Engineer: A loop phenylalanine, ringed by binder side chains, marks this site on a carboxypeptidase regulatory-like domain-containing protein from Alcaligenaceae.

The target sequence, possibly a single domain, is MQKTYHFDPKVIKQFMLTSAIAFGLYAGTQNMVQAQVQPQTYNQSNESIQYITGGFGNSEQNEIKAQSSNYNVHLTFADNAGAYLGNVQVVVTNQHNQSVFEASDTGPLLYIKLPDGTYNLKATYNNQTQSNTFRLQGNARVSNVIRWAPGN

The starting minibinder is SIKFSKTLSKFLDKLFSKYKKELDKLIDKTKNLTDEMKEDIKKFIDDIIKELKLEYLEKFASMEIVSLNEQDILEKLLDRIEEKWEDFKKKNQ

Predicted structure:
Amino acid sequence: MQKTYHFDPKVIKQFMLTSAIAFGLYAGTQNMVQAQVQPQTYNQSNESIQYITGGFGNSEQNEIKAQSSNYNVHLTFADNAGAYLGNVQVVVTNQHNQSVFEASDTGPLLYIKLPDGTYNLKATYNNQTQSNTFRLQGNARVSNVIRWAPGN
Amino acid sequence: SIKFSKTLSKFLDKLFSKYKKELDKLIDKTKNLTDEMKEDIKKFIDDIIKELKLEYLEKFASMEIVSLNEQDILEKLLDRIEEKWEDFKKKNQ
């Protein structure tokens, strides 16, 4: 006897899509405490650097931004057309040209907690490197949108 | 070998898990399905999610896709379920 699947994918699709705005708003509010993007630790010598990366979708972007007060370096990676980019290679060096932080496999957002000091940051996307120098002192925060040309 | 983003993979796992949970609820509430038929549909959707996750990982690694939208991913999943539905039914008769 043949199985008759009384299941209509078009009805399921319509239901899932028509509730998407309400589902996304409700799920974002209830899920901020659970399934959050977790902080990570970069360890080198006797140093421990906390950072967080992700933000491939609105939910992760909101989760990371809700933790922004824990980090004094806030980076966003984008192209000149405004698309958020991931898979950026980041290296931060101190005034002695020593690497103090490295990350690869980033999302579009990368937040880092660095000690006071002067740093150079290099961010590489699609073999194109951007470089910035910045200083952190006390409660100072650095926020930067690093951009690449599309198709480079 | 292709190196896939672990950060993207974790995001896709969380996103698809959220969508699968809602789809499984709708399947469980569908009348005139046996428990076996419900499990058949749930596995069909699981296999689609595995394929679609790999597609996104591959396209992101090759830079065919540079950014993502959660609603577009949901729509792609639902479109793929609809597209493959007739073949699923033939295999499970």

What kind of evidence do we have?

Analyst: Every structure and binding outcome here is computed, and none is measured.

Engineer: The binder's Leu26, in helix 1, rests against target Ile12, Phe15 and Met16. What does Leu26Gln do?

Analyst: Predicted affinity increases, making this the running best. Gln26 keeps Phe15, while binder Glu22 gains Phe15 and binder Leu74 gains Met16. The benefit may come from neighbours settling closer.

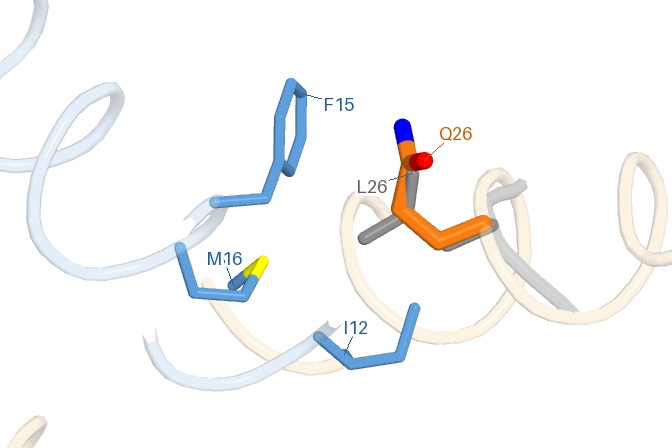
Leu26Gln beside target Ile12, Phe15 and Met16, with the old side chain gray, the new one orange and target residues blue. Only one of the repeated predictions is pictured each time, with dashes for its possible hydrogen bonds; the text follows the consensus of the predictions, so the two can differ.

Engineer: Binder Met63, in a loop, touches target Tyr125 and Asn126. What about Met63Lys?

Analyst: That design ranks lower and is dropped. Lysine turns to target Ala81 and forms a salt bridge with target Asp79, which may not repay the lost packing.

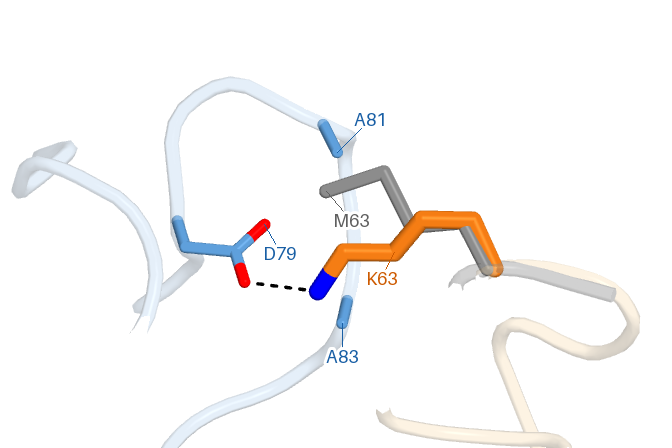
Met63Lys near target Asp79, Ala81 and Ala83, with the old binder overlaid on the new pose.

Engineer: And Ser5His, where the binder's loop serine hydrogen-bonds to target Asp105?

Analyst: Computed binding goes down sharply, so serine stays. Histidine touches target Phe56, Asn87 and Asp105 and bonds to Thr106's backbone, but binder positions 5 and 7 each lose a hydrogen bond to Asp105. The ring probably crowds this polar cluster.

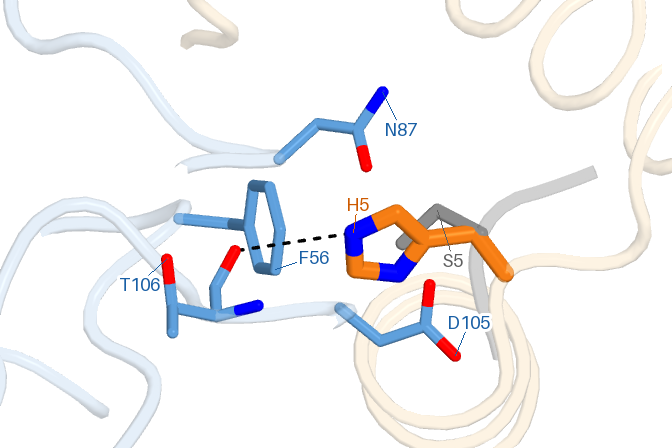
Ser5His with target Phe56, Asn87, Asp105 and Thr106.

Engineer: How do Leu8Phe, Leu33Glu and Gln71Lys fare together? In the binder, helix 1's Leu8 meets target Phe56, loop residue Leu33 meets target Tyr5 and His6, and helix 3's Gln71 grazes target Ala20.

Analyst: This is expected to be a stronger binder, and all three carry forward. Phe8 keeps Phe56, and Lys71 brushes target Leu17. Glu33 retains its packing and adds hydrogen bonds to the backbone of target His6 and Phe7. Carboxylates suit exposed backbone amides, though no substitution can be credited alone.

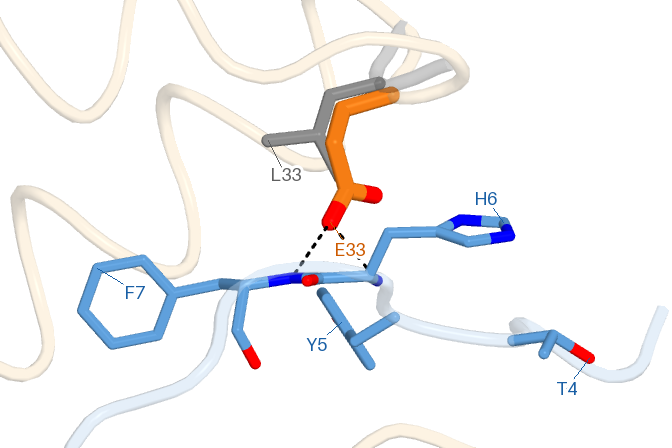
Leu33Glu alongside target Thr4, Tyr5, His6 and Phe7.

Engineer: Binder loop residue Lys31 only skims target His6. What happens with Lys31Leu?

Analyst: Predicted affinity is about level, so the running best stands. Leucine finds no lasting contact, and gains and losses nearby may cancel.

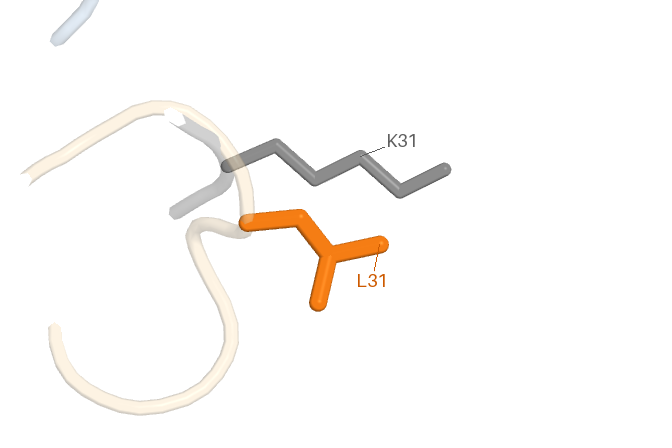
Lys31Leu, with no target residue close enough to draw.

Engineer: Take Phe11Trp, Glu22Gln and Glu75Gln. On helix 1, Phe11 lies against target Phe56, Gly57 and Glu60, and Glu22 against target Met16. On helix 3, Glu75 meets target Leu17.

Analyst: The design is predicted to bind worse and is set aside. All three keep their partners, but binder Ser67 leaves target Ala83, and binder Glu70 loses its bond to the backbone of target Ser59. That suggests a disturbed fit, without showing which substitution causes it.

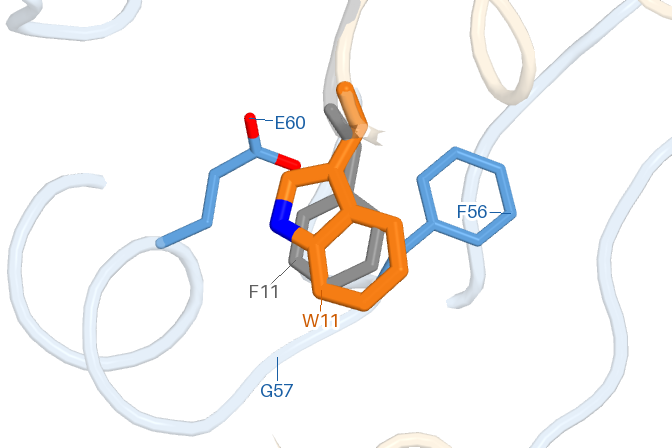
Phe11Trp against target Phe56, Gly57 and Glu60.

Engineer: What of Leu78Phe? That helix 3 leucine sits on target Lys13, Met16 and Leu17.

Analyst: It ranks about the same, and leucine stays. The ring trades Leu17 for target Ile12, so this patch seems to accept either hydrophobic shape.

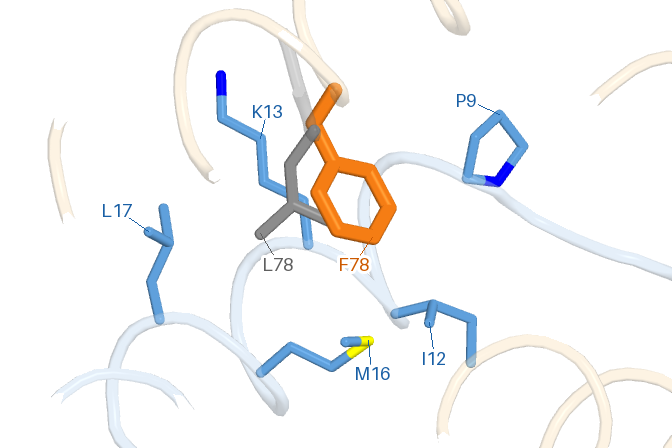
Leu78Phe among target Pro9, Ile12, Lys13, Met16 and Leu17.

Engineer: In binder helix 1, Lys18 has no stable partner and Leu23 touches target Met16. How about Lys18Trp with Leu23Pro?

Analyst: Predicted affinity decreases greatly, and neither is kept. Tryptophan reaches target Phe23, Ala27 and Met32, while proline still touches Met16. Proline lacks the amide hydrogen a helix uses and may distort it, although tryptophan could also be responsible.

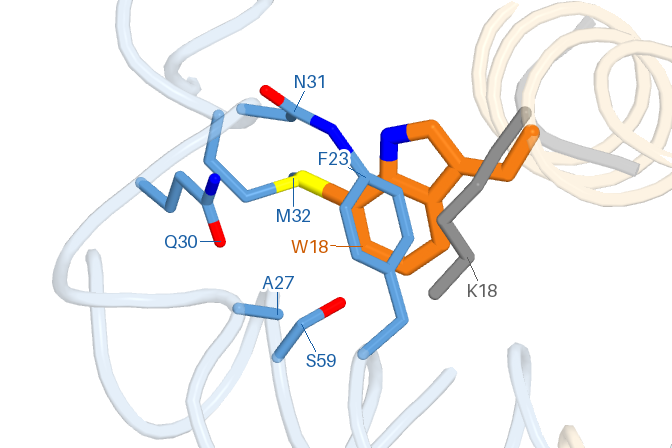
Lys18Trp near target Phe23, Ala27 and Met32.

Engineer: Suppose Met63Lys comes with Glu75Lys. Binder Met63 now touches target Tyr125, and Glu75 still meets target Leu17.

Analyst: Computed binding goes up, and both join the running best. Here Lys63 hydrogen-bonds to target Asn126. Lys75 keeps Leu17 despite the like charge of target Lys13 nearby, and binder Lys18 and Lys71 gain target Ile21 and Phe23, respectively. Since Met63Lys alone ranks lower in an earlier background, the difference could reflect Lys75, the intervening substitutions or their combination.

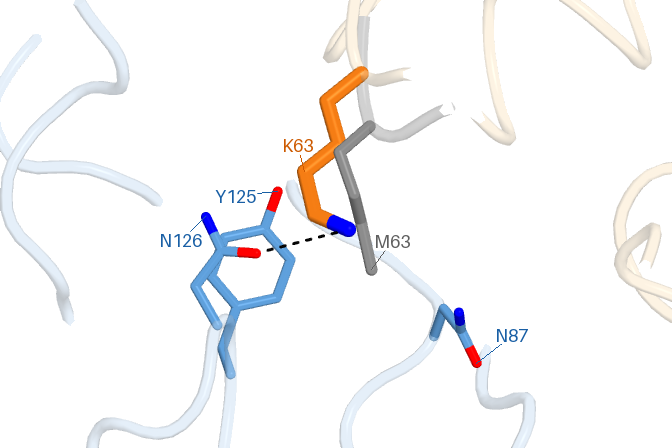
Met63Lys beside target Asn87, Tyr125 and Asn126.

Engineer: With binder Lys18 now on target Ile21, what does Lys18Pro do?

Analyst: It gives a weaker predicted binder, so lysine remains. Proline merely grazes target Gln34. Binder Tyr19 loses Ile21, and binder Glu70 loses its bonds to the backbone of target Asn58 and Ser59, perhaps because helix 1 is distorted.

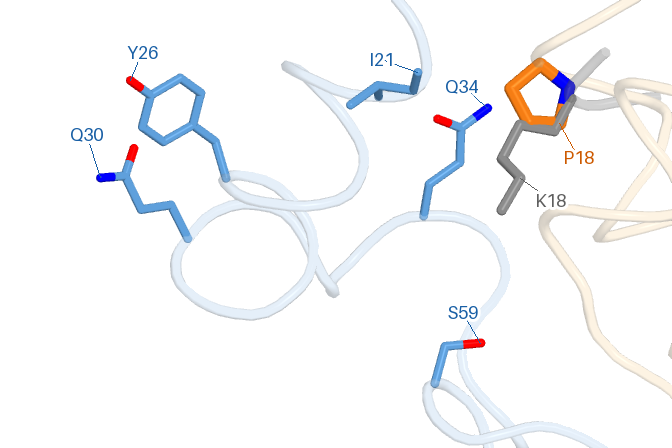
Lys18Pro with target Ile21, Tyr26, Gln30, Gln34 and Ser59.

Engineer: And Glu33Phe with Lys71Leu? Binder Glu33 bonds to the backbone of target His6 and Phe7, while Lys71 lies on target Ala22 and Phe23.

Analyst: The design ranks far lower and is discarded. The binder shifts, leaving Phe33 on Phe7 and Leu71 just reaching target Ala27. Binder Lys14 also loses its links to target Ala35 and Glu63. Phenylalanine cannot replace glutamate's hydrogen bonds, which plausibly contributes.

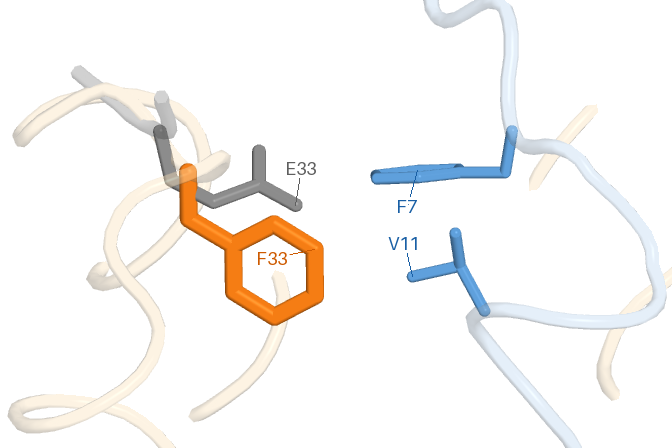
Glu33Phe near target Phe7 and Val11, with the old binder overlaid on the new pose.

Engineer: Consider Phe11Lys and Met37Glu. Binder Phe11 covers target Phe56, Gly57 and Glu60, and Met37, in helix 2, touches target Lys3 and Tyr5.

Analyst: The pair is predicted to bind much worse and is not kept. No reliable bound arrangement emerges, so the new contacts are unknown. Placing charges where hydrophobic side chains pack is a possible cause.

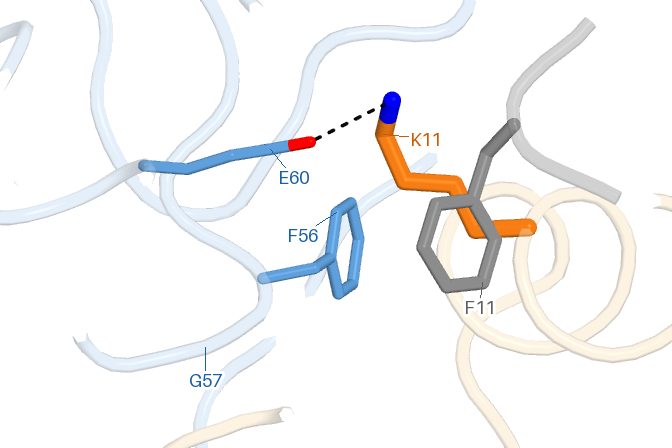
Phe11Lys with target Phe56, Gly57 and Glu60.

Engineer: What about Ser5Arg, Thr7Tyr and Val66Phe? Binder Ser5 and helix 1's Thr7 bond to target Asp105, Thr7 also touches target Phe56, and loop residue Val66 meets target Leu85.

Analyst: Computed binding drops steeply, leaving the running best unchanged. Arg5 has no steady partner, Tyr7 keeps only Phe56, and Phe66 skims target Tyr84, Leu85 and Tyr125. The Asp105 hydrogen bonds vanish, including one from binder Lys6's backbone, probably because the larger residues fit poorly.

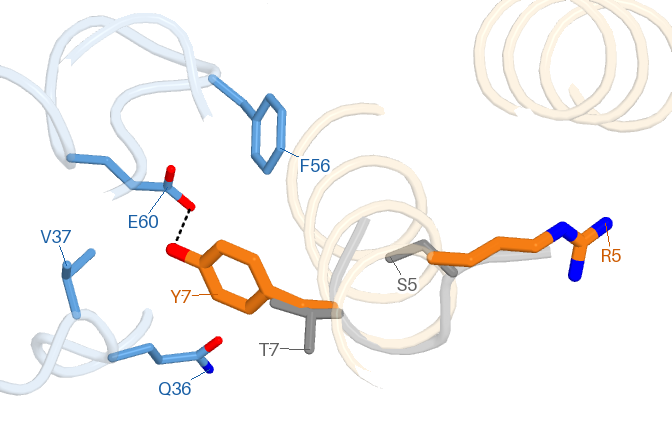
Thr7Tyr and Ser5Arg near target Gln36, Val37, Phe56 and Glu60, with the old binder overlaid on the new pose.

Engineer: Back at binder Met37, against target Lys3 and Tyr5, how does Met37Ile fare?

Analyst: Predicted affinity hardly moves, and methionine stays. Isoleucine holds only Tyr5, suggesting that packing against Lys3 is dispensable here.

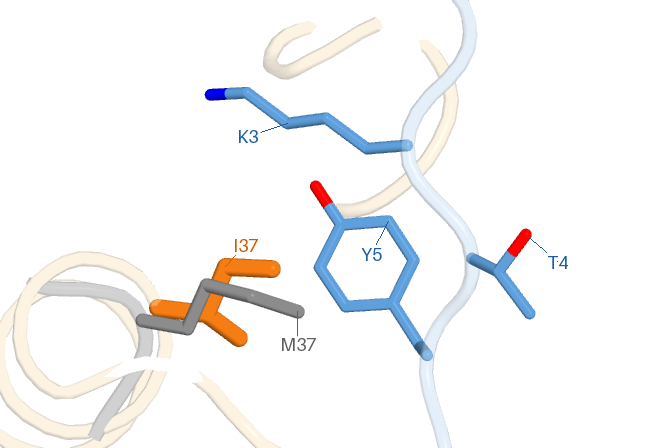
Met37Ile beside target Lys3, Thr4 and Tyr5.

Engineer: And Thr7Glu, replacing the threonine that touches target Phe56 and bonds to Asp105?

Analyst: It is expected to be a much weaker binder, so threonine is retained. Glutamate keeps that packing and its backbone bond to Asp105, touches target Thr53 and bonds to target Gln40. However, threonine's other bonds to Asp105 disappear, as do binder Lys14's bonds to target Ala35 and Glu63. A carboxylate likely suits the acidic Asp105 poorly compared with a hydroxyl donor.

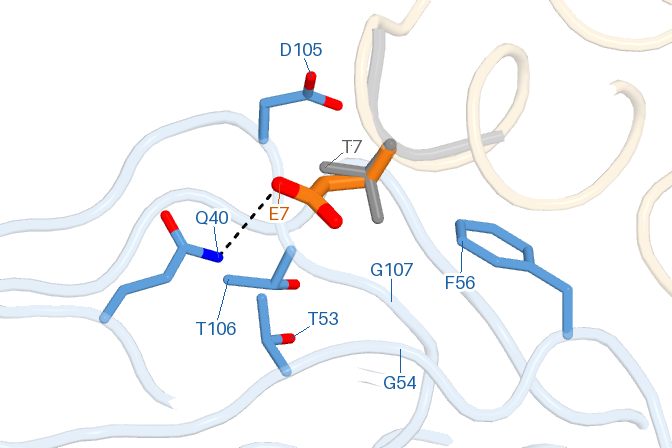
Thr7Glu among target Gln40, Thr53, Phe56 and Asp105.

Engineer: Which design is best overall?

Analyst: The one carrying Leu8Phe, Leu26Gln, Leu33Glu, Met63Lys, Gln71Lys and Glu75Lys. It ranks far higher than the start, with a confidently predicted interface.

Its sequence is SIKFSKTFSKFLDKLFSKYKKELDKQIDKTKNETDEMKEDIKKFIDDIIKELKLEYLEKFASKEIVSLNEKDILKKLLDRIEEKWEDFKKKNQ

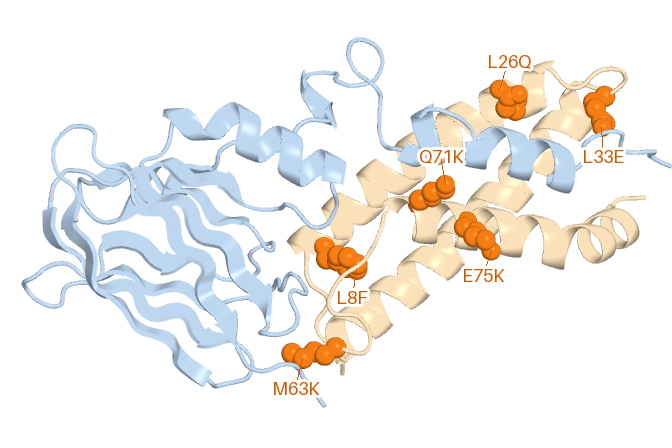
The final complex, with the target pale blue, the binder pale orange and side chains that differ from the start as orange spheres.

Engineer: What does this target want from a binder?

Analyst: The predictions favor small hydroxyl side chains at binder positions 5 and 7 for target Asp105, and phenylalanines at 8 and 11 around target Phe56. They also favor glutamine at 26 beside target Phe15, glutamate at 33 for the backbone of target His6 and Phe7, and lysines at 63, 71 and 75. Support for the phenylalanines, glutamate and lysines comes only from combined substitutions.

Binder positions 37 and 78 tolerate another hydrophobic side chain. The polar links from binder Lys14 and Glu70 look worth preserving, since several lower-ranking designs lose some of them. The predictions argue against bulk or negative charge facing Asp105, proline within helix 1, and charging positions 11 and 37 together.